Researcher: The target is thioredoxin from Mycoplasmatota: MPIFDIHSTEDINNKILTSPNVVIVFHQPNCGACILYENTIDEVNKKFDNQNLVIIRMNVRENPNFARENLVQGTPTSLFYKNGKQVRRFEGYVTTEVLEGHLKNSKLIS

The starting minibinder is: DNLSLDDFIDFINERLEKIDKKFGIRLSVSFDDTKGQLRFSFYYKKDLSGKAKKEIRKIVRRVRRFARKKGYRLRLVIRRVKKF

This is the structural model for those sequences.
Amino acid sequence: MPIFDIHSTEDINNKILTSPNVVIVFHQPNCGACILYENTIDEVNKKFDNQNLVIIRMNVRENPNFARENLVQGTPTSLFYKNGKQVRRFEGYVTTEVLEGHLKNSKLIS
Amino acid sequence: DNLSLDDFIDFINERLEKIDKKFGIRLSVSFDDTKGQLRFSFYYKKDLSGKAKKEIRKIVRRVRRFARKKGYRLRLVIRRVKKF
Repeated sequence: MPIFDIHSTEDINNKILTSPNVVIVFHQPNCGACILYENTIDEVNKKFDNQNLVIIRMNVRENPNFARENLVQGTPTSLFYKNGKQVRRFEGYVTTEVLEGHLKNSKLIS
Repeated sequence: DNLSLDDFIDFINERLEKIDKKFGIRLSVSFDDTKGQLRFSFYYKKDLSGKAKKEIRKIVRRVRRFARKKGYRLRLVIRRVKKF
């Protein structure tokens, strides 16, 4: 599954409602932690490609209202959705192993 | 009441889906790993009916009880939105 760059509130919400496992990563330009986190996200997306994990990158500069409505105070910020419901959130860069652990605990991957 | 954190979140969110459909609202329970706390989120487009408020209060009480039993803080987040 490709990583989706989506900024429209409507399109993001459609993905949340139609996909069983969704991760939204809020990011912005000139964010060093965001650049580092891209590697983690790429590794996880490739490793779990066969599990229908949908990863959305949301540039907060492109839709600041959506970031604000989700109480995003910094980047990167990760939100996990399972069957249309938010189940987990966290701020900051994490390693591939940590992201995998979060995903497994929330049952977004097996 | 002896569910793990993640199983409890799943259990509550399954029940919230029925309330969402019945009243046209969006509710969720999540865990904020950075702050170490449970979050109960109310996303709605219109004022809540008295019937919806009653059902929501029942679920909030159950989430509060779980949070207290497990030693988690509970944050209530209330947001009016244009779109879900």

Modeller: All structures and binding changes here are computed predictions, not laboratory measurements.

Researcher: The first step is D20K, in the binder's first helix, where Asp20 forms a salt bridge with target Lys85. What happens?

Modeller: The edit is predicted to be very harmful. Lys20 finds no steady partner, and although binder Glu17 pairs with target Lys85, binder Ser30 loses its hydrogen bond to target Gln86. Replacing an attraction with a like charge probably explains the loss, and the parent sequence stays unchanged.

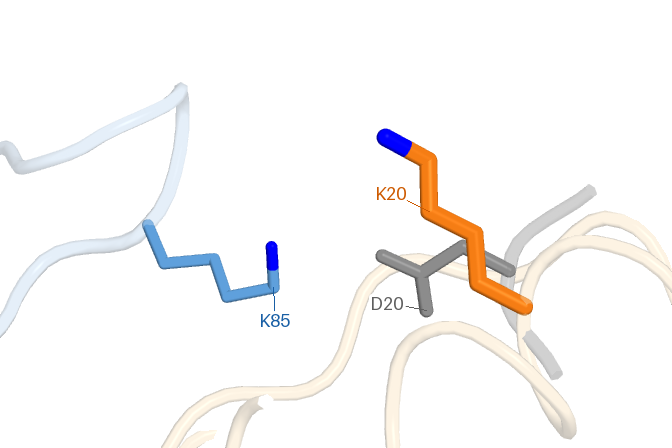
D20K beside target Lys85, with the old side chain gray, the new one orange and the target residue blue. Only one of the repeated predictions is pictured each time, with dashes for its possible hydrogen bonds; a bond that most other predictions lack is treated as absent in the text.

Researcher: What about F31M? Phe31, in the binder's first strand, makes backbone hydrogen bonds with target Val87 and Arg89.

Modeller: It is predicted to be severely harmful, and the binder can no longer be placed confidently. Methionine offers the same backbone groups, so I infer that the aromatic ring helps hold the strand in position for pairing.

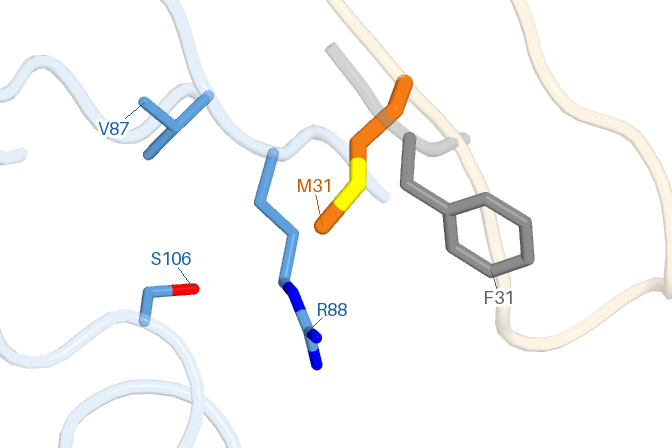
F31M overlaid on the parent pose, near target Val87, Arg88 and Ser106.

Researcher: D10W changes an aspartate in the binder's first helix that forms salt bridges with target Lys82 and Lys107. How does it fare?

Modeller: This is predicted to be very harmful, leaving no reliable binding arrangement. A bulky, neutral tryptophan cannot supply the negative charge that seems to suit these lysines.

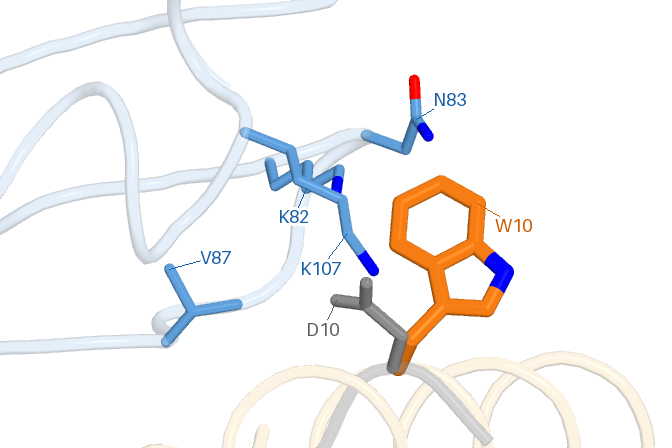
D10W overlaid on the parent pose, near target Lys82, Asn83, Val87 and Lys107.

Researcher: And L27S? Leu27, in the binder's first strand, hydrogen-bonds through its backbone to target Lys85.

Modeller: That edit is predicted to be helpful, and it joins the parent sequence. Ser27 keeps the backbone bond, while binder Asp33 gains contact with target His102. A smaller side chain may let the strand settle differently, but the contacts do not clearly explain the gain.

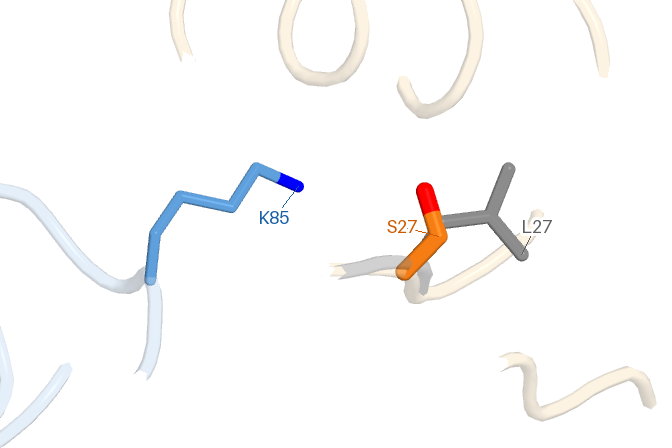
L27S beside target Lys85.

Researcher: Further along that strand, Ser30 hydrogen-bonds to target Gln86 and rests against Gln86 and Val87. What does S30L do?

Modeller: It is predicted to be harmless, with about the same result, and is not carried forward. Leu30 gives up the hydrogen bond but touches target Arg89 as well as Gln86 and Val87. Binder Asn13 and Ser28 gain hydrogen bonds to the Gln86 backbone, so gains and losses may cancel.

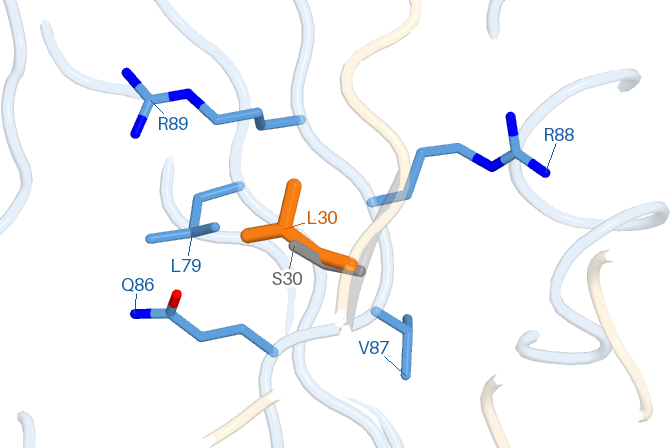
S30L among target Leu79, Gln86, Val87, Arg88 and Arg89.

Researcher: The next step combines S28D and R39L. Binder Ser28 lies against target Lys85, while Arg39, in the binder's second strand, lies against target Arg89, which is also positive.

Modeller: Together they are predicted to be helpful, and both enter the parent sequence. Asp28 touches target Lys85 and Gln86 and hydrogen-bonds to the Gln86 backbone. Leu39 nestles against target Leu71 and Arg89, while binder Val77 loses contact with Leu71. Binder Lys35 and Arg79 gain hydrogen bonds to target Gln73 and the Glu69 backbone, respectively. Removing repulsion and adding an acid both plausibly suit this positive surface, though neither edit can be credited alone.

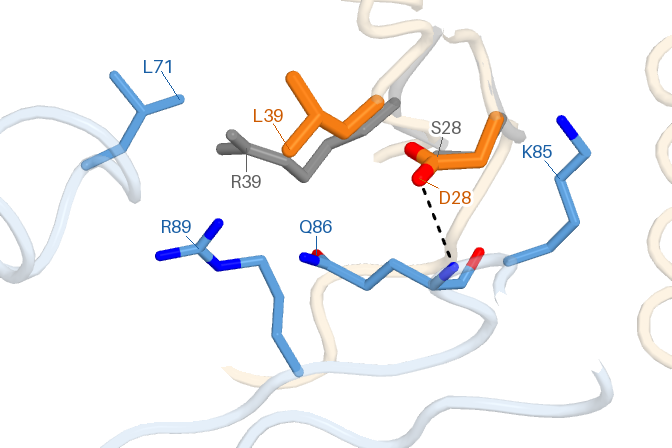
S28D and R39L with target Leu71, Lys85, Gln86 and Arg89.

Researcher: Lys35, in a binder loop, now has that bond to target Gln73 and a salt bridge with target Glu91. What follows from K35Y?

Modeller: The swap is predicted to be very harmful, and the binder's placement becomes uncertain. Tyrosine can hydrogen-bond, but it lacks the positive charge that probably matters at this acidic spot on an otherwise largely basic site.

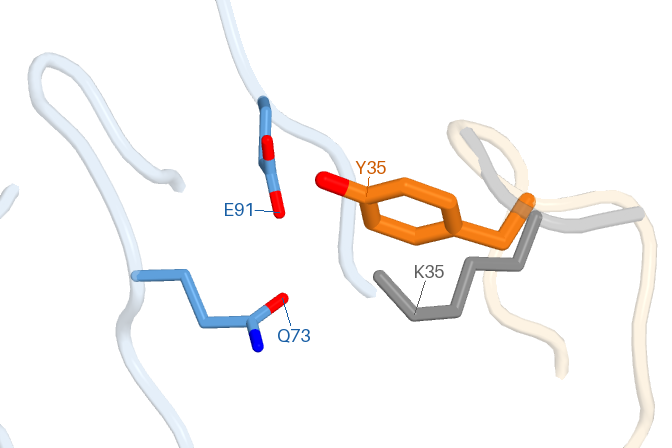
K35Y overlaid on the parent pose, near target Gln73 and Glu91.

Researcher: How about R26L with S30T, both in the binder's first strand? Arg26 has no steady target contact, and Ser30 still meets target Gln86 and Val87.

Modeller: The pair is predicted to be severely harmful, with no dependable complex. Threonine's branch might crowd the paired strands, or Arg26 might support the binder's own fold. Leucine is tolerated at position 30, so serine itself does not appear essential, and the cause remains unresolved.

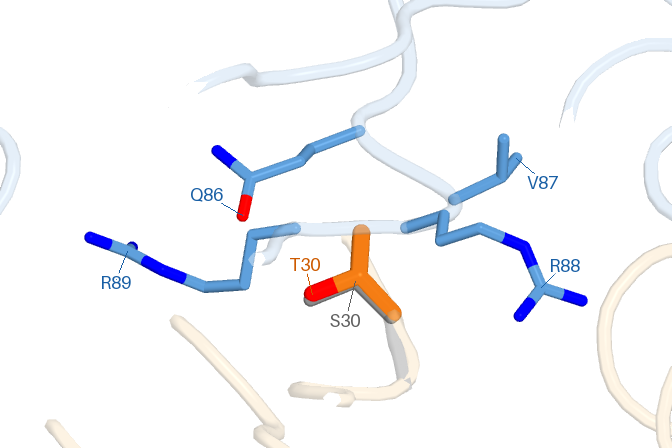
S30T overlaid on the parent pose, near target Gln86, Val87, Arg88 and Arg89.

Researcher: Back in the first helix, binder Asn13 leans on target Lys85. What is the effect of N13W?

Modeller: Tryptophan here is predicted to be very harmful. Trp13 touches target Asn83 and Lys85 and hydrogen-bonds to the Lys82 backbone, and binder Leu16 also comes against Lys85. These contacts do not explain the decline: added contacts need not improve predicted binding.

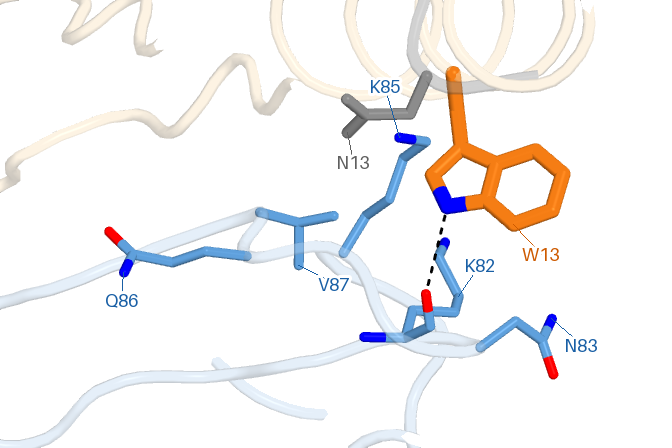
N13W among target Lys82, Asn83, Lys85, Gln86 and Val87.

Researcher: Another step pairs T34F with R75V. Binder loop residue Thr34 touches target Glu91 and hydrogen-bonds to its backbone. Arg75, in the binder's third strand, only grazes target Leu71.

Modeller: This step is predicted to be highly harmful, and no clear docking emerges. Phenylalanine removes a hydroxyl and adds bulk beside the target backbone, which could dislodge the loop, although R75V may contribute.

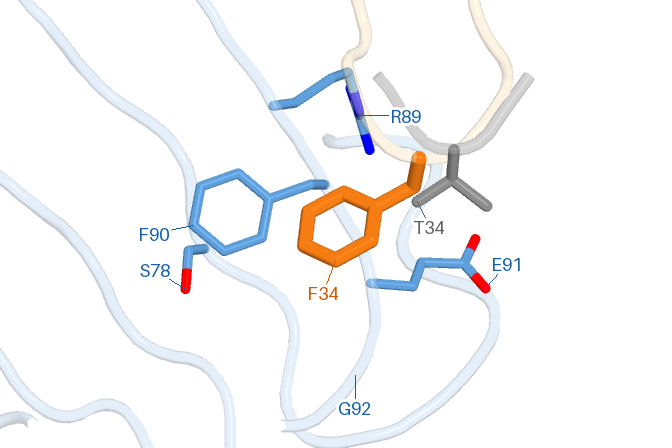
T34F overlaid on the parent pose, near target Arg89, Phe90, Glu91 and Gly92.

Researcher: What about I9Q with S27D? Ile9, in the binder's first helix, sits against target Val87, and binder Ser27 has its backbone bond to target Lys85.

Modeller: They are predicted to be very harmful, leaving the binding position unresolved. Polar glutamine may spoil the hydrophobic contact with Val87, and aspartate may unsettle the strand at position 27. Their effects cannot be separated here.

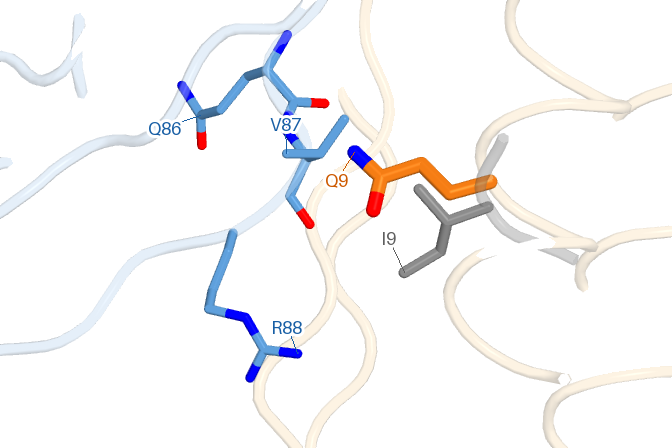
I9Q overlaid on the parent pose, near target Gln86, Val87 and Arg88.

Researcher: And R26S with F31D? Binder Arg26 has no lasting target partner, while Phe31 pairs its backbone with target Val87 and Arg89.

Modeller: The combination is predicted to be severely harmful, and its contacts cannot be read reliably. Losing the ring is a plausible cause, given F31M, and aspartate generally favors strands poorly. R26S could also play a part.

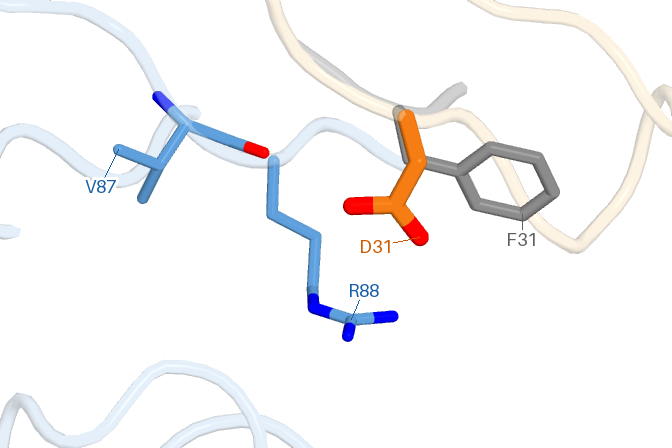
F31D overlaid on the parent pose, near target Val87 and Arg88.

Researcher: F31E changes that same pairing residue, this time alongside D28M. Binder Asp28 contacts target Lys85 and Gln86, with a hydrogen bond to the latter's backbone.

Modeller: These edits are also predicted to be very harmful, with no trustworthy placement. The ring is again missing, and methionine cannot reproduce aspartate's charge or hydrogen bonding. Either loss could matter.

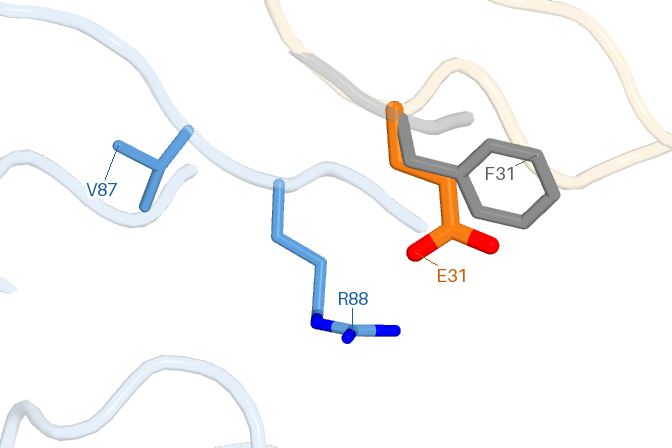
F31E overlaid on the parent pose, near target Val87 and Arg88.

Researcher: Val29, in the binder's first strand, only brushes target Gln86 and Val87. What does V29L do?

Modeller: It is predicted to be harmless, essentially neutral, and the parent sequence keeps valine. Leu29 touches the same residues just as lightly, which may explain the tolerance. Binder Glu17 loses the salt bridge to target Lys85 that it has in the parent sequence, and binder Asp28 loses its bond to the Gln86 backbone, without evident cost.

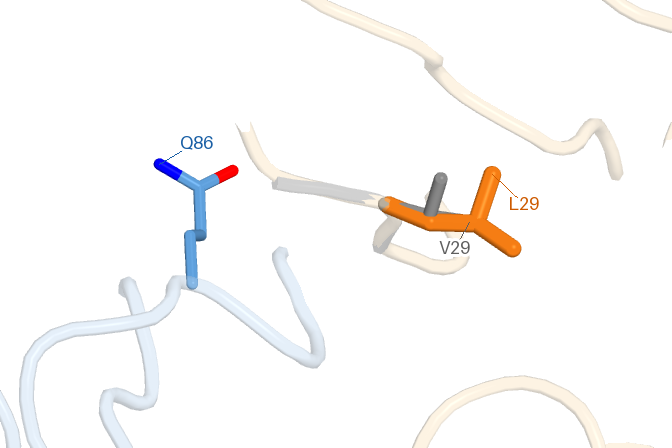
V29L beside target Gln86.

Researcher: How do L16I and D33V fare? Leu16, in the binder's first helix, scarcely reaches target Lys85. Binder loop residue Asp33 lies against target Arg88, forms a salt bridge with it and pairs its backbone with target Arg89.

Modeller: Jointly they are predicted to be highly harmful, and the complex becomes uncertain. Valine cannot keep the salt bridge, which may secure the end of the paired strand. Isoleucine could also disturb the helix.

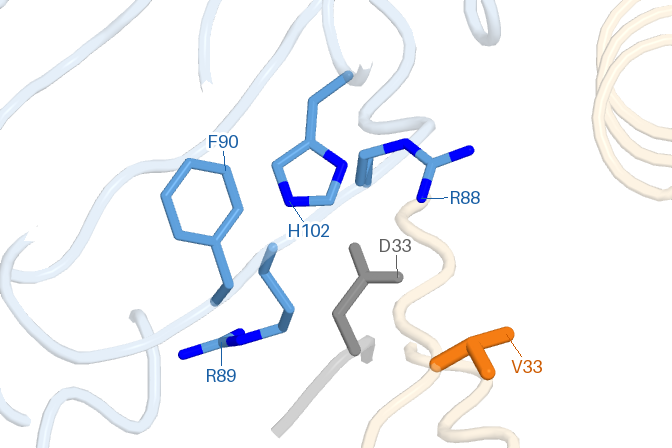
D33V overlaid on the parent pose, near target Arg88, Arg89, Phe90 and His102.

Researcher: What of D33E with K35Y? Binder Asp33 engages target Arg88 and Arg89, and binder Lys35 engages target Gln73 and Glu91.

Modeller: This pair is predicted to be very harmful, with no convincing bound arrangement. K35Y alone has a similar effect, so the step cannot tell us whether the longer acid is acceptable at position 33.

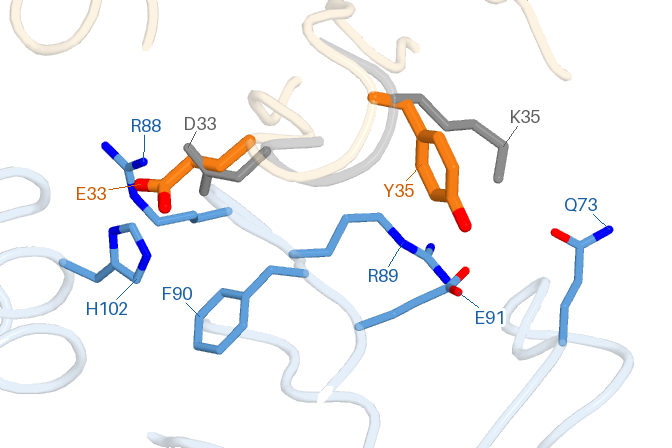
D33E and K35Y overlaid on the parent pose, near target Gln73, Arg88, Arg89 and Glu91.

Researcher: Which design is best overall?

Modeller: The one carrying L27S, S28D and R39L, which is predicted to be far better than the start and has a confidently modelled interface: DNLSLDDFIDFINERLEKIDKKFGIRSDVSFDDTKGQLLFSFYYKKDLSGKAKKEIRKIVRRVRRFARKKGYRLRLVIRRVKKF

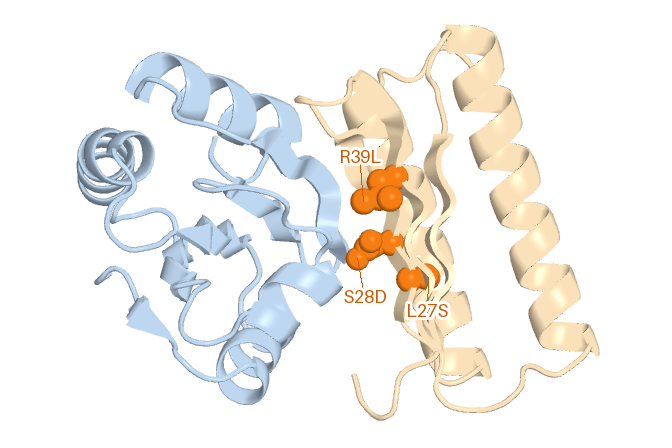
The whole final complex, with the target pale blue, the binder pale orange and the side chains that differ from the start as orange spheres.

Researcher: What does this target want from a binder?

Modeller: The predictions favor a binder strand running along target Lys85 to Arg89, with aromatic Phe31 at the backbone pairing and small, polar Ser27 nearby. Around it they favor acids facing the target's basic residues: Asp6 and Asp33 for Arg88, Asp7 and Asp10 for Lys107, Asp10 also for Lys82, and Glu17 and Asp20 for Lys85. Target Glu91 instead suits positive Lys35, with Thr34 bonding to the target backbone.

Hydrophobic binder residues Ile9 and Leu39 meet target Val87 and Leu71, respectively, although the evidence for Leu39 is shared with Asp28. Binder positions 29 and 30 each tolerate leucine without gain.

The clearest things to avoid, because single edits isolate them, are reversing the charge at binder position 20, replacing the charges at 10 or 35 with aromatics, exchanging Phe31 for methionine and putting tryptophan at 13.